The target is a CdiI immunity protein domain-containing protein from Pseudomonadota.

Target sequence: MSYRDALNEAIQHWSSDSIEDEWFFEKFRDDAIGKMSPSEAFCFISETVEFLIMEDDESTACEILQTIINLAGKSQTTEVPNALVDNRKVIESQFGQRGEYSKGKLAELFRYYRIS

Starting binder: SALEELKKELIEKLEEAIEEFKELKEEAGGTNATIIKIISLLEKRLEEVKQEEDYAFVREIKIGIYFALAKYRRVANKIVAQAKEDIRQGRSPQ

The two are predicted to dock like this:
């Protein structure tokens, strides 16, 4: 199963009425990202940003954002992916309407990449 | 200490939530597997919080519980609403 398919399945499951513990998405990230090379992790950020910008639910969007943060760390580079640059304003607008935890999570990603 | 205050707050929140879901379980007929699972997950987390000594990890548990409880309440309330409707229509709640 591709990363994209696995991410989509995790998102659909998390958004459903199915009951999982609060660590469900963290377990997904550990399994999926733990197998990646640094170069794969960097490449998969772009696909993950595509899911982030389409997600309306705050809880789910926070989990996708955390997935981007984990991929960024796994990539072992602070080179900013083009997808993040191209979608920066959309992402800022979406998270500007969300709670303090969500805004803090975005600030964490921007700090990693030194985006001001 | 900040750790003891955070743990006390989170333990109280989890204990209140567990009692809330035990009441919802009885309103749903006492045997609903989904509500029983919610209670089990919360009881497991309560025990973990009592034993945890890492402030950052306890704070992560608090945040995860914040989002999970909103979902658990939504799902449990749907189940209770269906069970009440079944009783009004003369059906056994499942």
């Amino acid at each position: 199963m591709s990363y994209r398919d696995a991410l989509n399945e995790a998102i659909q499951h998390w958004s459903s009425d199915s009951i999982e513990d609060e660590w469900f998405f963290e377990k997904f990230r550990d399994d999926a990202i733990g197998k990646m090379s640094p170069s794969e992790a960097f490449c998969f950020i772009s696909e993950t940003v595509e899911f982030l910008i389409m997600e309306d639910d705050e809880s789910t969007a926070c989990e996708i954002l955390q997935t981007i943060i984990n991929l960024a760390g796994k990539s072992q580079t602070t080179e900013v992916p083009n997808a993040l640059v191209d979608n920066r304003k959309v992402i800022e607008s979406q998270f500007g309407q969300r709670g303090e935890y969500s805004k803090g999570k975005l600030a964490e990603l921007f700090r990693y990449y030194r985006i001001s | 200490s900040a750790l003891e205050e955070l743990k006390k707050e989170l333990i109280e929140k989890l204990e209140e939530a567990i009692e809330e879901f035990k009441e919802l379980k009885e309103e749903a007929g006492g045997t609903n597997a989904t509500i029983i699972k919610i209670i089990s997950l919360l009881e497991k987390r309560l025990e973990e919080v009592k034993q945890e000594e890492d402030y950052a990890f306890v704070r992560e548990i608090k945040i995860g519980i914040y989002f999970a409880l909103a979902k658990y309440r939504r799902v449990a309330n749907k189940i209770v609403a269906q069970a009440k409707e079944d009783i009004r229509q003369g059906r056994s709640p499942q």

Every structure and effect described here is computed by a prediction model, not measured.

## G64K

Problem: What does G64K, in the binder's third helix, do to the starting design?

Solution: Predicted affinity rises, and this mutant becomes the current lead. Glycine only grazes target E22, whereas lysine lies against target E22 and W23 and forms a salt bridge with target E63. These gains seem to outweigh the like charge of nearby target R29.

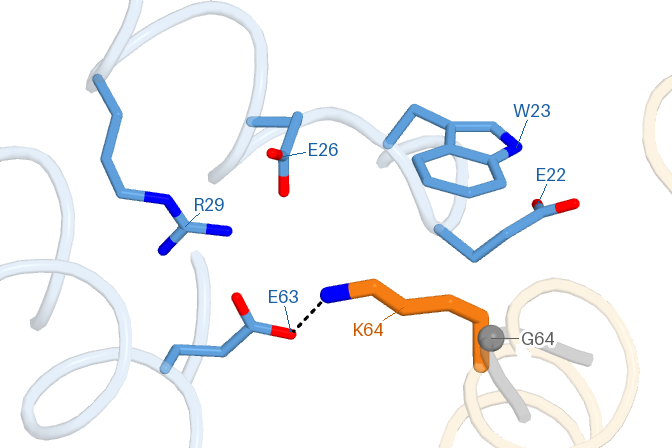
G64K beside target E22, W23, E26, R29 and E63, with the old side chain gray, the new one orange and target residues blue. Only one of the repeated predictions is pictured each time, with dashes for its possible hydrogen bonds; a bond that most other predictions lack is treated as absent in the text.

## F57Y/I61A/F67R

Problem: How does F57Y/I61A/F67R, all in helix 3, compare with the current lead?

Solution: Predicted binding is essentially unchanged, so the lead stays. Binder Y57 still meets target W23, while A61 hardly reaches it. R67 keeps target Y101 but trades target E58 and S59 for C62 and a hydrogen bond to S102. Opposing effects may be cancelling.

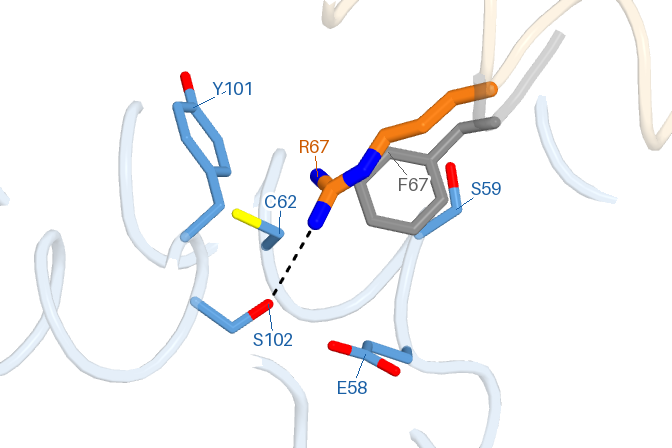
F67R among target E58, S59, C62, Y101 and S102.

## E60F/I61E/K78A

Problem: What follows from E60F/I61E/K78A in helix 3?

Solution: A large predicted loss, with no reliable placement of the binder. In the lead, E60 and I61 touch target W23, E60 hydrogen-bonds to target Y101, and K78 pairs with target D17. Disturbing any of these could contribute.

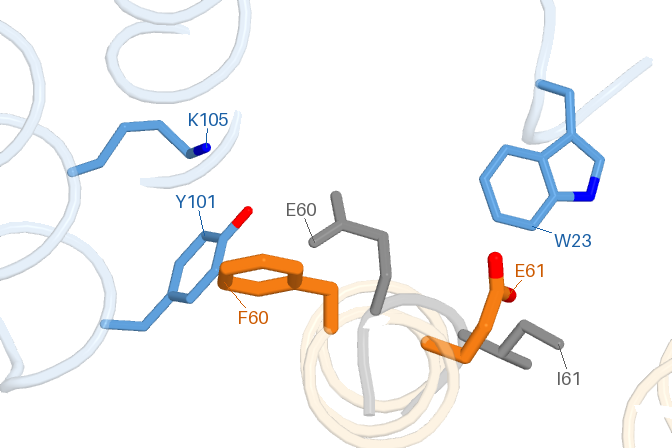
E60F/I61E with target W23, Y101 and K105.

## I38V/A68I/V75H

Problem: How does the binder fare with I38V/A68I/V75H, spanning helices 2 and 3?

Solution: It underperforms in silico, and its pose is uncertain. The lead's I38 and V75 both contact target I19, and A68 sits just off target E22. Reshaping the nonpolar contacts or crowding position 68 may spoil the fit.

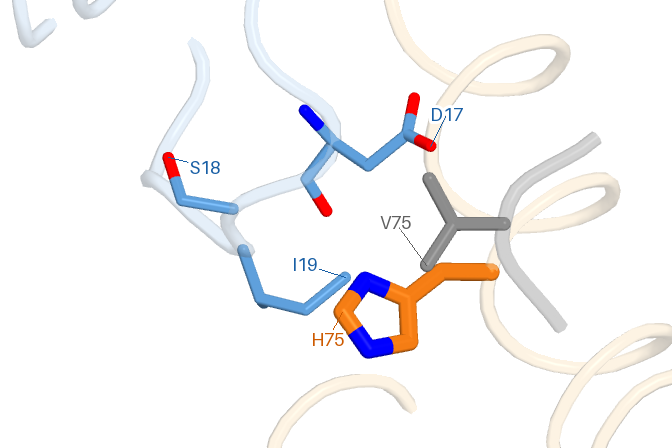
V75H next to target D17, S18 and I19.

## E60M/K71Y/Y72I

Problem: What is the effect of E60M/K71Y/Y72I in helix 3?

Solution: Predicted affinity falls sharply, and no dependable complex emerges. All three original side chains make hydrogen bonds: E60 to target Y101, K71 to the target backbone at W14, S16 and S18, and Y72 to the backbone of target E20. The replacements probably cannot reproduce this network.

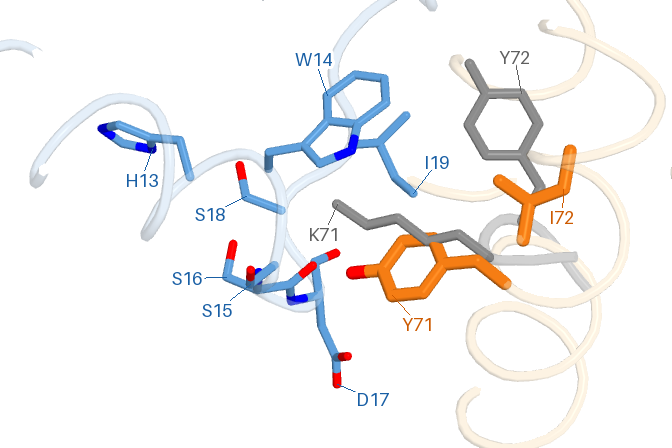
K71Y/Y72I laid onto the earlier design's pose, with target residues H13 through I19.

## L41N/F67E/Y72M

Problem: Does L41N/F67E/Y72M, across helices 2 and 3, alter predicted binding?

Solution: It is greatly reduced, and the model cannot settle on a pose. In the lead, L41 rests against target D21, F67 against target E58, S59 and Y101, and Y72 against target I19. A glutamate near acidic target E58 may be repelled, though no change is isolated here.

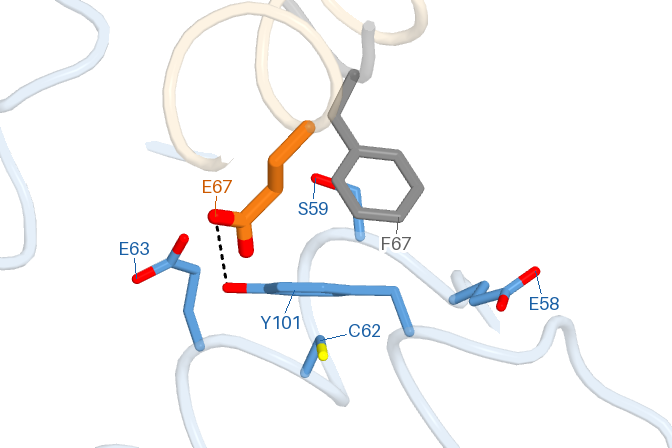
F67E with target E58, S59, C62, E63 and Y101.

## I61A

Problem: What does I61A in helix 3 do alone?

Solution: It brings a predicted gain and joins G64K in the current lead. Alanine still contacts target W23, and binder A68 regains its contact with target E22. The smaller side chain may let the helix settle better against this target loop.

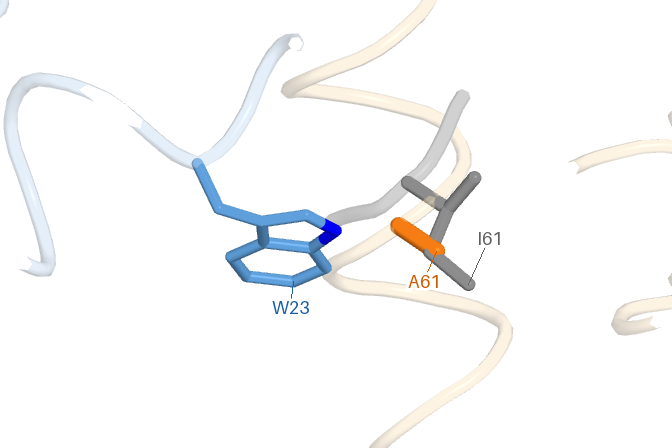
I61A beside target W23.

## E60F/A61Y/K78N

Problem: Where does E60F/A61Y/K78N, in helix 3, stand against the current lead?

Solution: It underperforms badly in silico, leaving no trustworthy pose. Binder E60 and A61 both lie against target W23, where two aromatic rings may be too bulky. Asparagine also lacks the charge that pairs K78 with target D17.

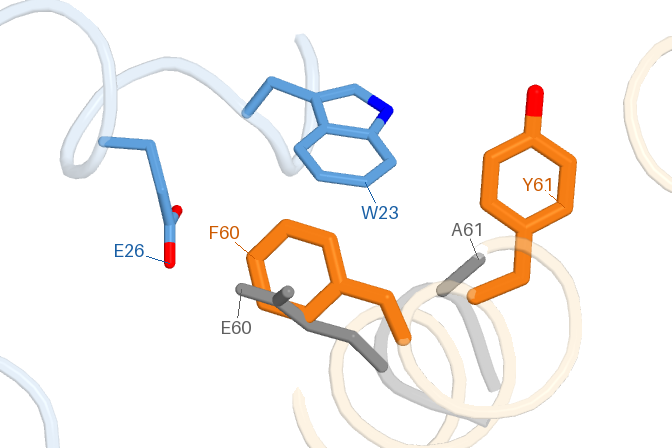
E60F/A61Y near target W23 and E26.

## F57Y

Problem: What happens with only F57Y in helix 3?

Solution: Predicted affinity holds level, and the change is not kept. Either ring sits against target W23. This mutant differs from the earlier F57Y/I61A/F67R only at position 67, which suggests that F67R offset the benefit of I61A there.

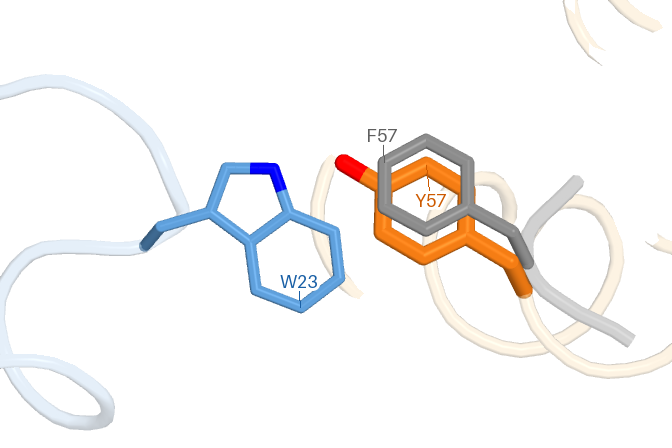
F57Y beside target W23.

## F57L/I63V/Y66K

Problem: How does the lead respond to F57L/I63V/Y66K in helix 3?

Solution: Predicted binding is reduced. Binder V63 keeps target Y101 and position 66 still has no stable partner, but L57 lets go of target W23. Binder A61 also loses target W23, and I65 and A68 lose target E22. An aromatic ring at 57 may help seat the helix, although the other changes could share the blame.

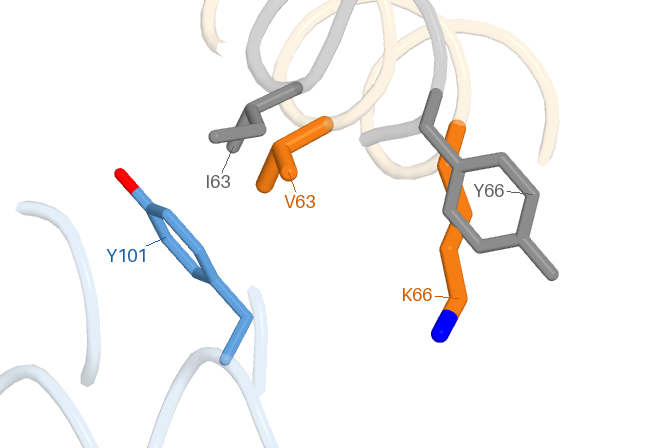
I63V/Y66K with target Y101.

## K78N

Problem: What comes of K78N alone, late in helix 3?

Solution: Predicted affinity falls. The salt bridge to target D17 disappears, and asparagine finds no lasting contact in its place. Lysine's charge and reach both appear useful beside this acidic loop.

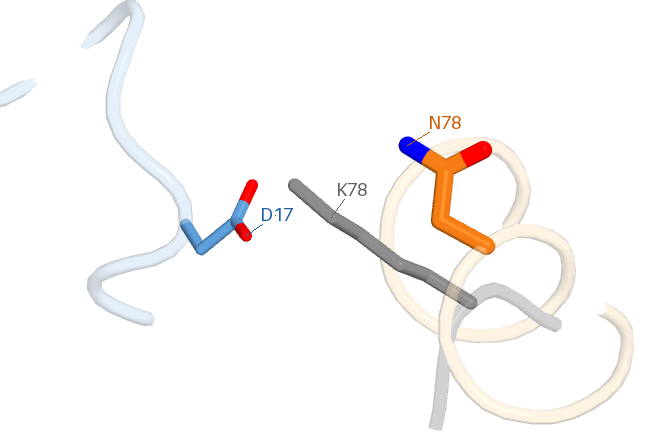
K78N near target D17.

## L41R

Problem: How does L41R in helix 2 perform?

Solution: The predicted loss is large. Leucine lies against target D21, while arginine merely brushes target I19, D21 and E22. Binder K37 loses its hydrogen bond to the backbone of target I19, and K64 and I65 lose target E22. Despite its complementary charge, arginine seems to fit poorly here.

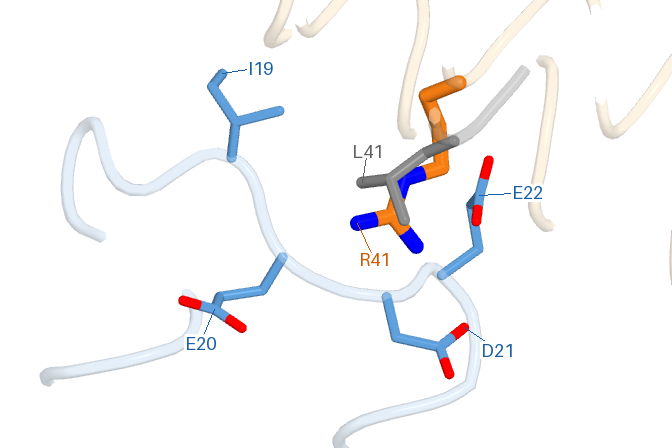
L41R alongside target I19, E20, D21 and E22.

## L46A

Problem: Does L46A in helix 2 make a difference?

Solution: Predicted binding is about the same, and the lead keeps leucine. Neither side chain is in regular contact with the target, which probably explains the result.

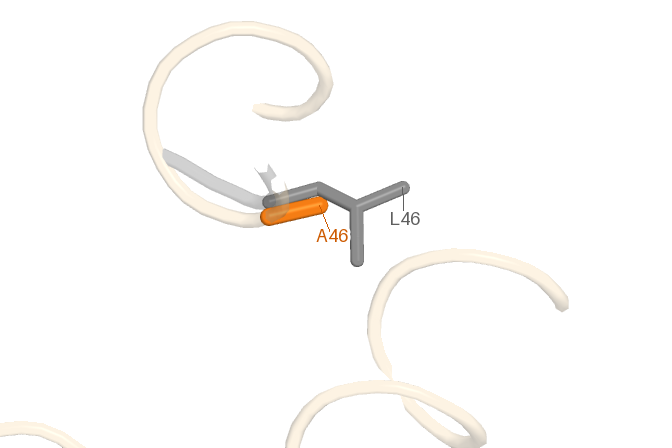
L46A, with no target residue near enough to draw.

## K71N

Problem: What does K71N in helix 3 do?

Solution: Predicted affinity falls steeply. Lysine hydrogen-bonds to the backbone of target W14, S16 and S18, which asparagine scarcely reaches. Polarity alone seems insufficient: a long side chain with a charged tip suits the backbone carbonyls where a target helix gives way to a loop.

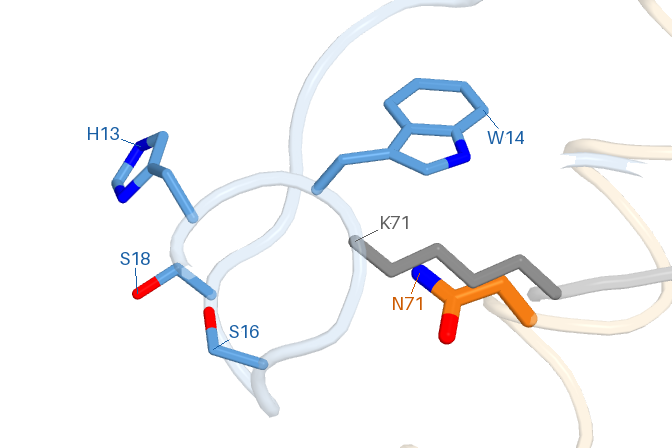
K71N with target H13, W14, S16 and S18.

## K25L/I65M/Y66S

Problem: What results from K25L/I65M/Y66S, in helices 1 and 3?

Solution: This mutant outperforms the current lead in silico by a wide margin and replaces it. Binder M65 touches target E22, as isoleucine did, and positions 25 and 66 have no consistent target contact before or after. The contacts do not explain the gain, and no single change can take the credit.

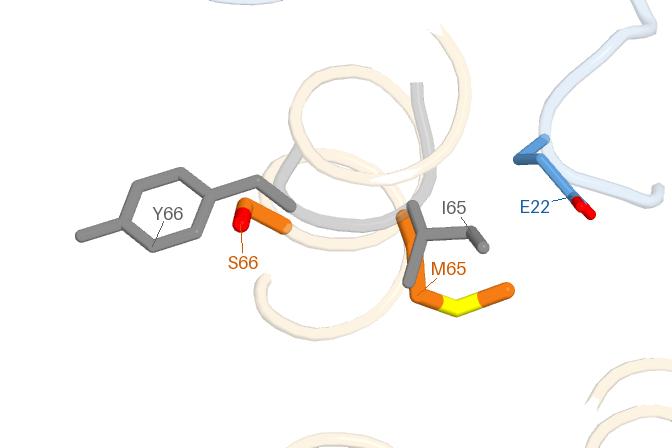
I65M/Y66S near target E22.

## K44E/Q51E/F57Y

Problem: How does K44E/Q51E/F57Y, in helices 2 and 3, compare?

Solution: Predicted affinity is roughly unchanged, so none of the changes is adopted. Binder positions 44 and 51 do not engage the target with either side chain, and tyrosine at 57 again preserves the contact with target W23.

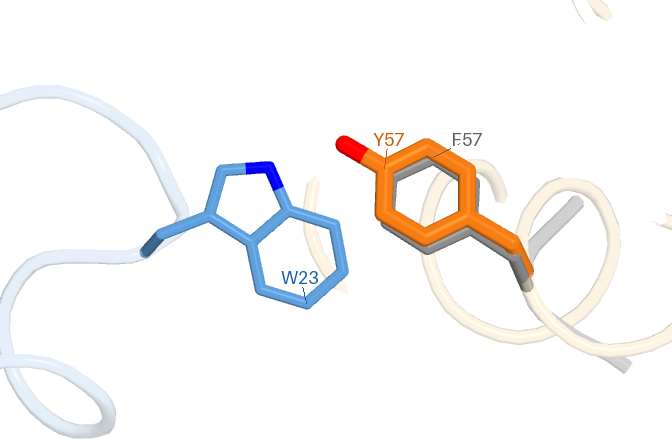
F57Y next to target W23.

## E19A

Problem: What is the effect of E19A in the binder's first helix?

Solution: There is no clear predicted gain or loss, and the lead stands. Neither glutamate nor alanine makes a persistent target contact, so this charge appears to matter little.

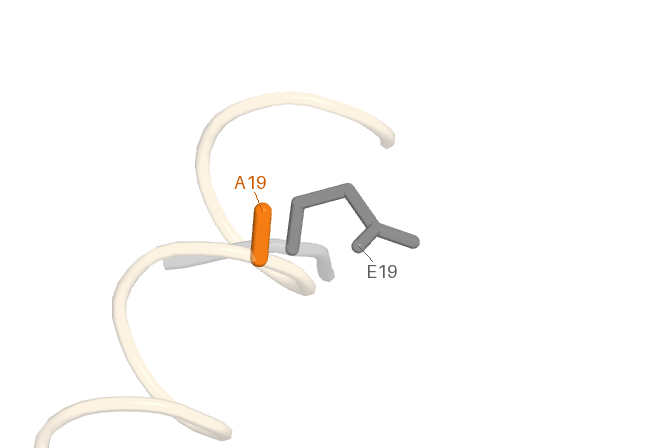
E19A, with no target residue within drawing range.

## K71A

Problem: How does K71A in helix 3 fare?

Solution: Predicted binding is reduced. Alanine cannot make lysine's hydrogen bonds to the backbone of target W14, S16 and S18, and it only skims W14. As with K71N, losing those bonds is the likely cause.

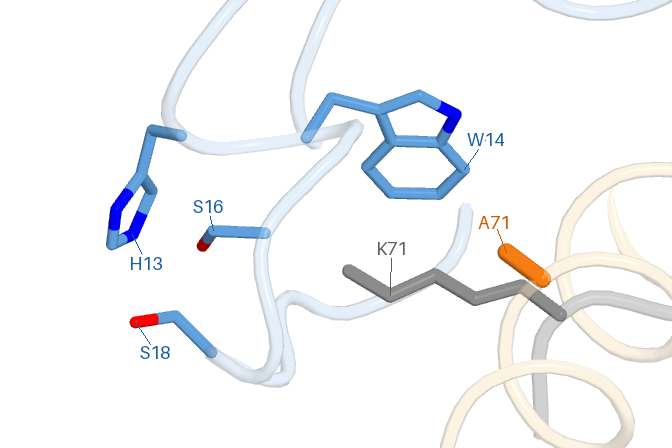
K71A with target H13, W14, S16 and S18.

## What the target wants

The best design carries K25L/I61A/G64K/I65M/Y66S. Its interface is modelled with confidence, and its predicted binding is greatly improved over the start.

Final binder: SALEELKKELIEKLEEAIEEFKELLEEAGGTNATIIKIISLLEKRLEEVKQEEDYAFVREAKIKMSFALAKYRRVANKIVAQAKEDIRQGRSPQ

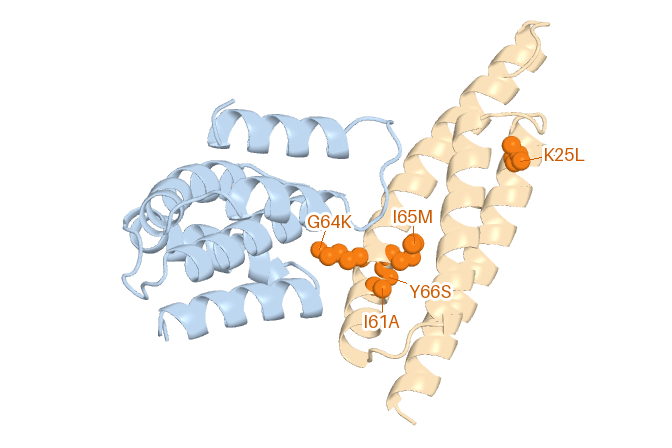
The whole final complex, with the target pale blue, the binder pale orange and side chains that differ from the start as orange spheres.

The predictions favor a binder whose helices 2 and 3 cover the target's acidic loop from S16 to W23, with well-placed lysines. Single changes support K71 for the backbone of target W14, S16 and S18, K78 for target D17, and K64 for target E22, W23 and E63.

Around target W23, they favor a small alanine at binder position 61 and accept either phenylalanine or tyrosine at 57. Leucine is preferred to arginine at binder position 41. On the weaker evidence of combined changes, they favor keeping I38, Y72 and V75 around target I19, keeping E60 and F67 against target Y101, and carrying L25, M65 and S66 as a set.

The predictions disfavor shortening binder K71 or K78, adding positive charge where it disturbs the fit, as at 41, and combinations that put bulky residues at 60 and 61. The changes tried at binder positions 19, 44, 46 and 51 offer no predicted benefit.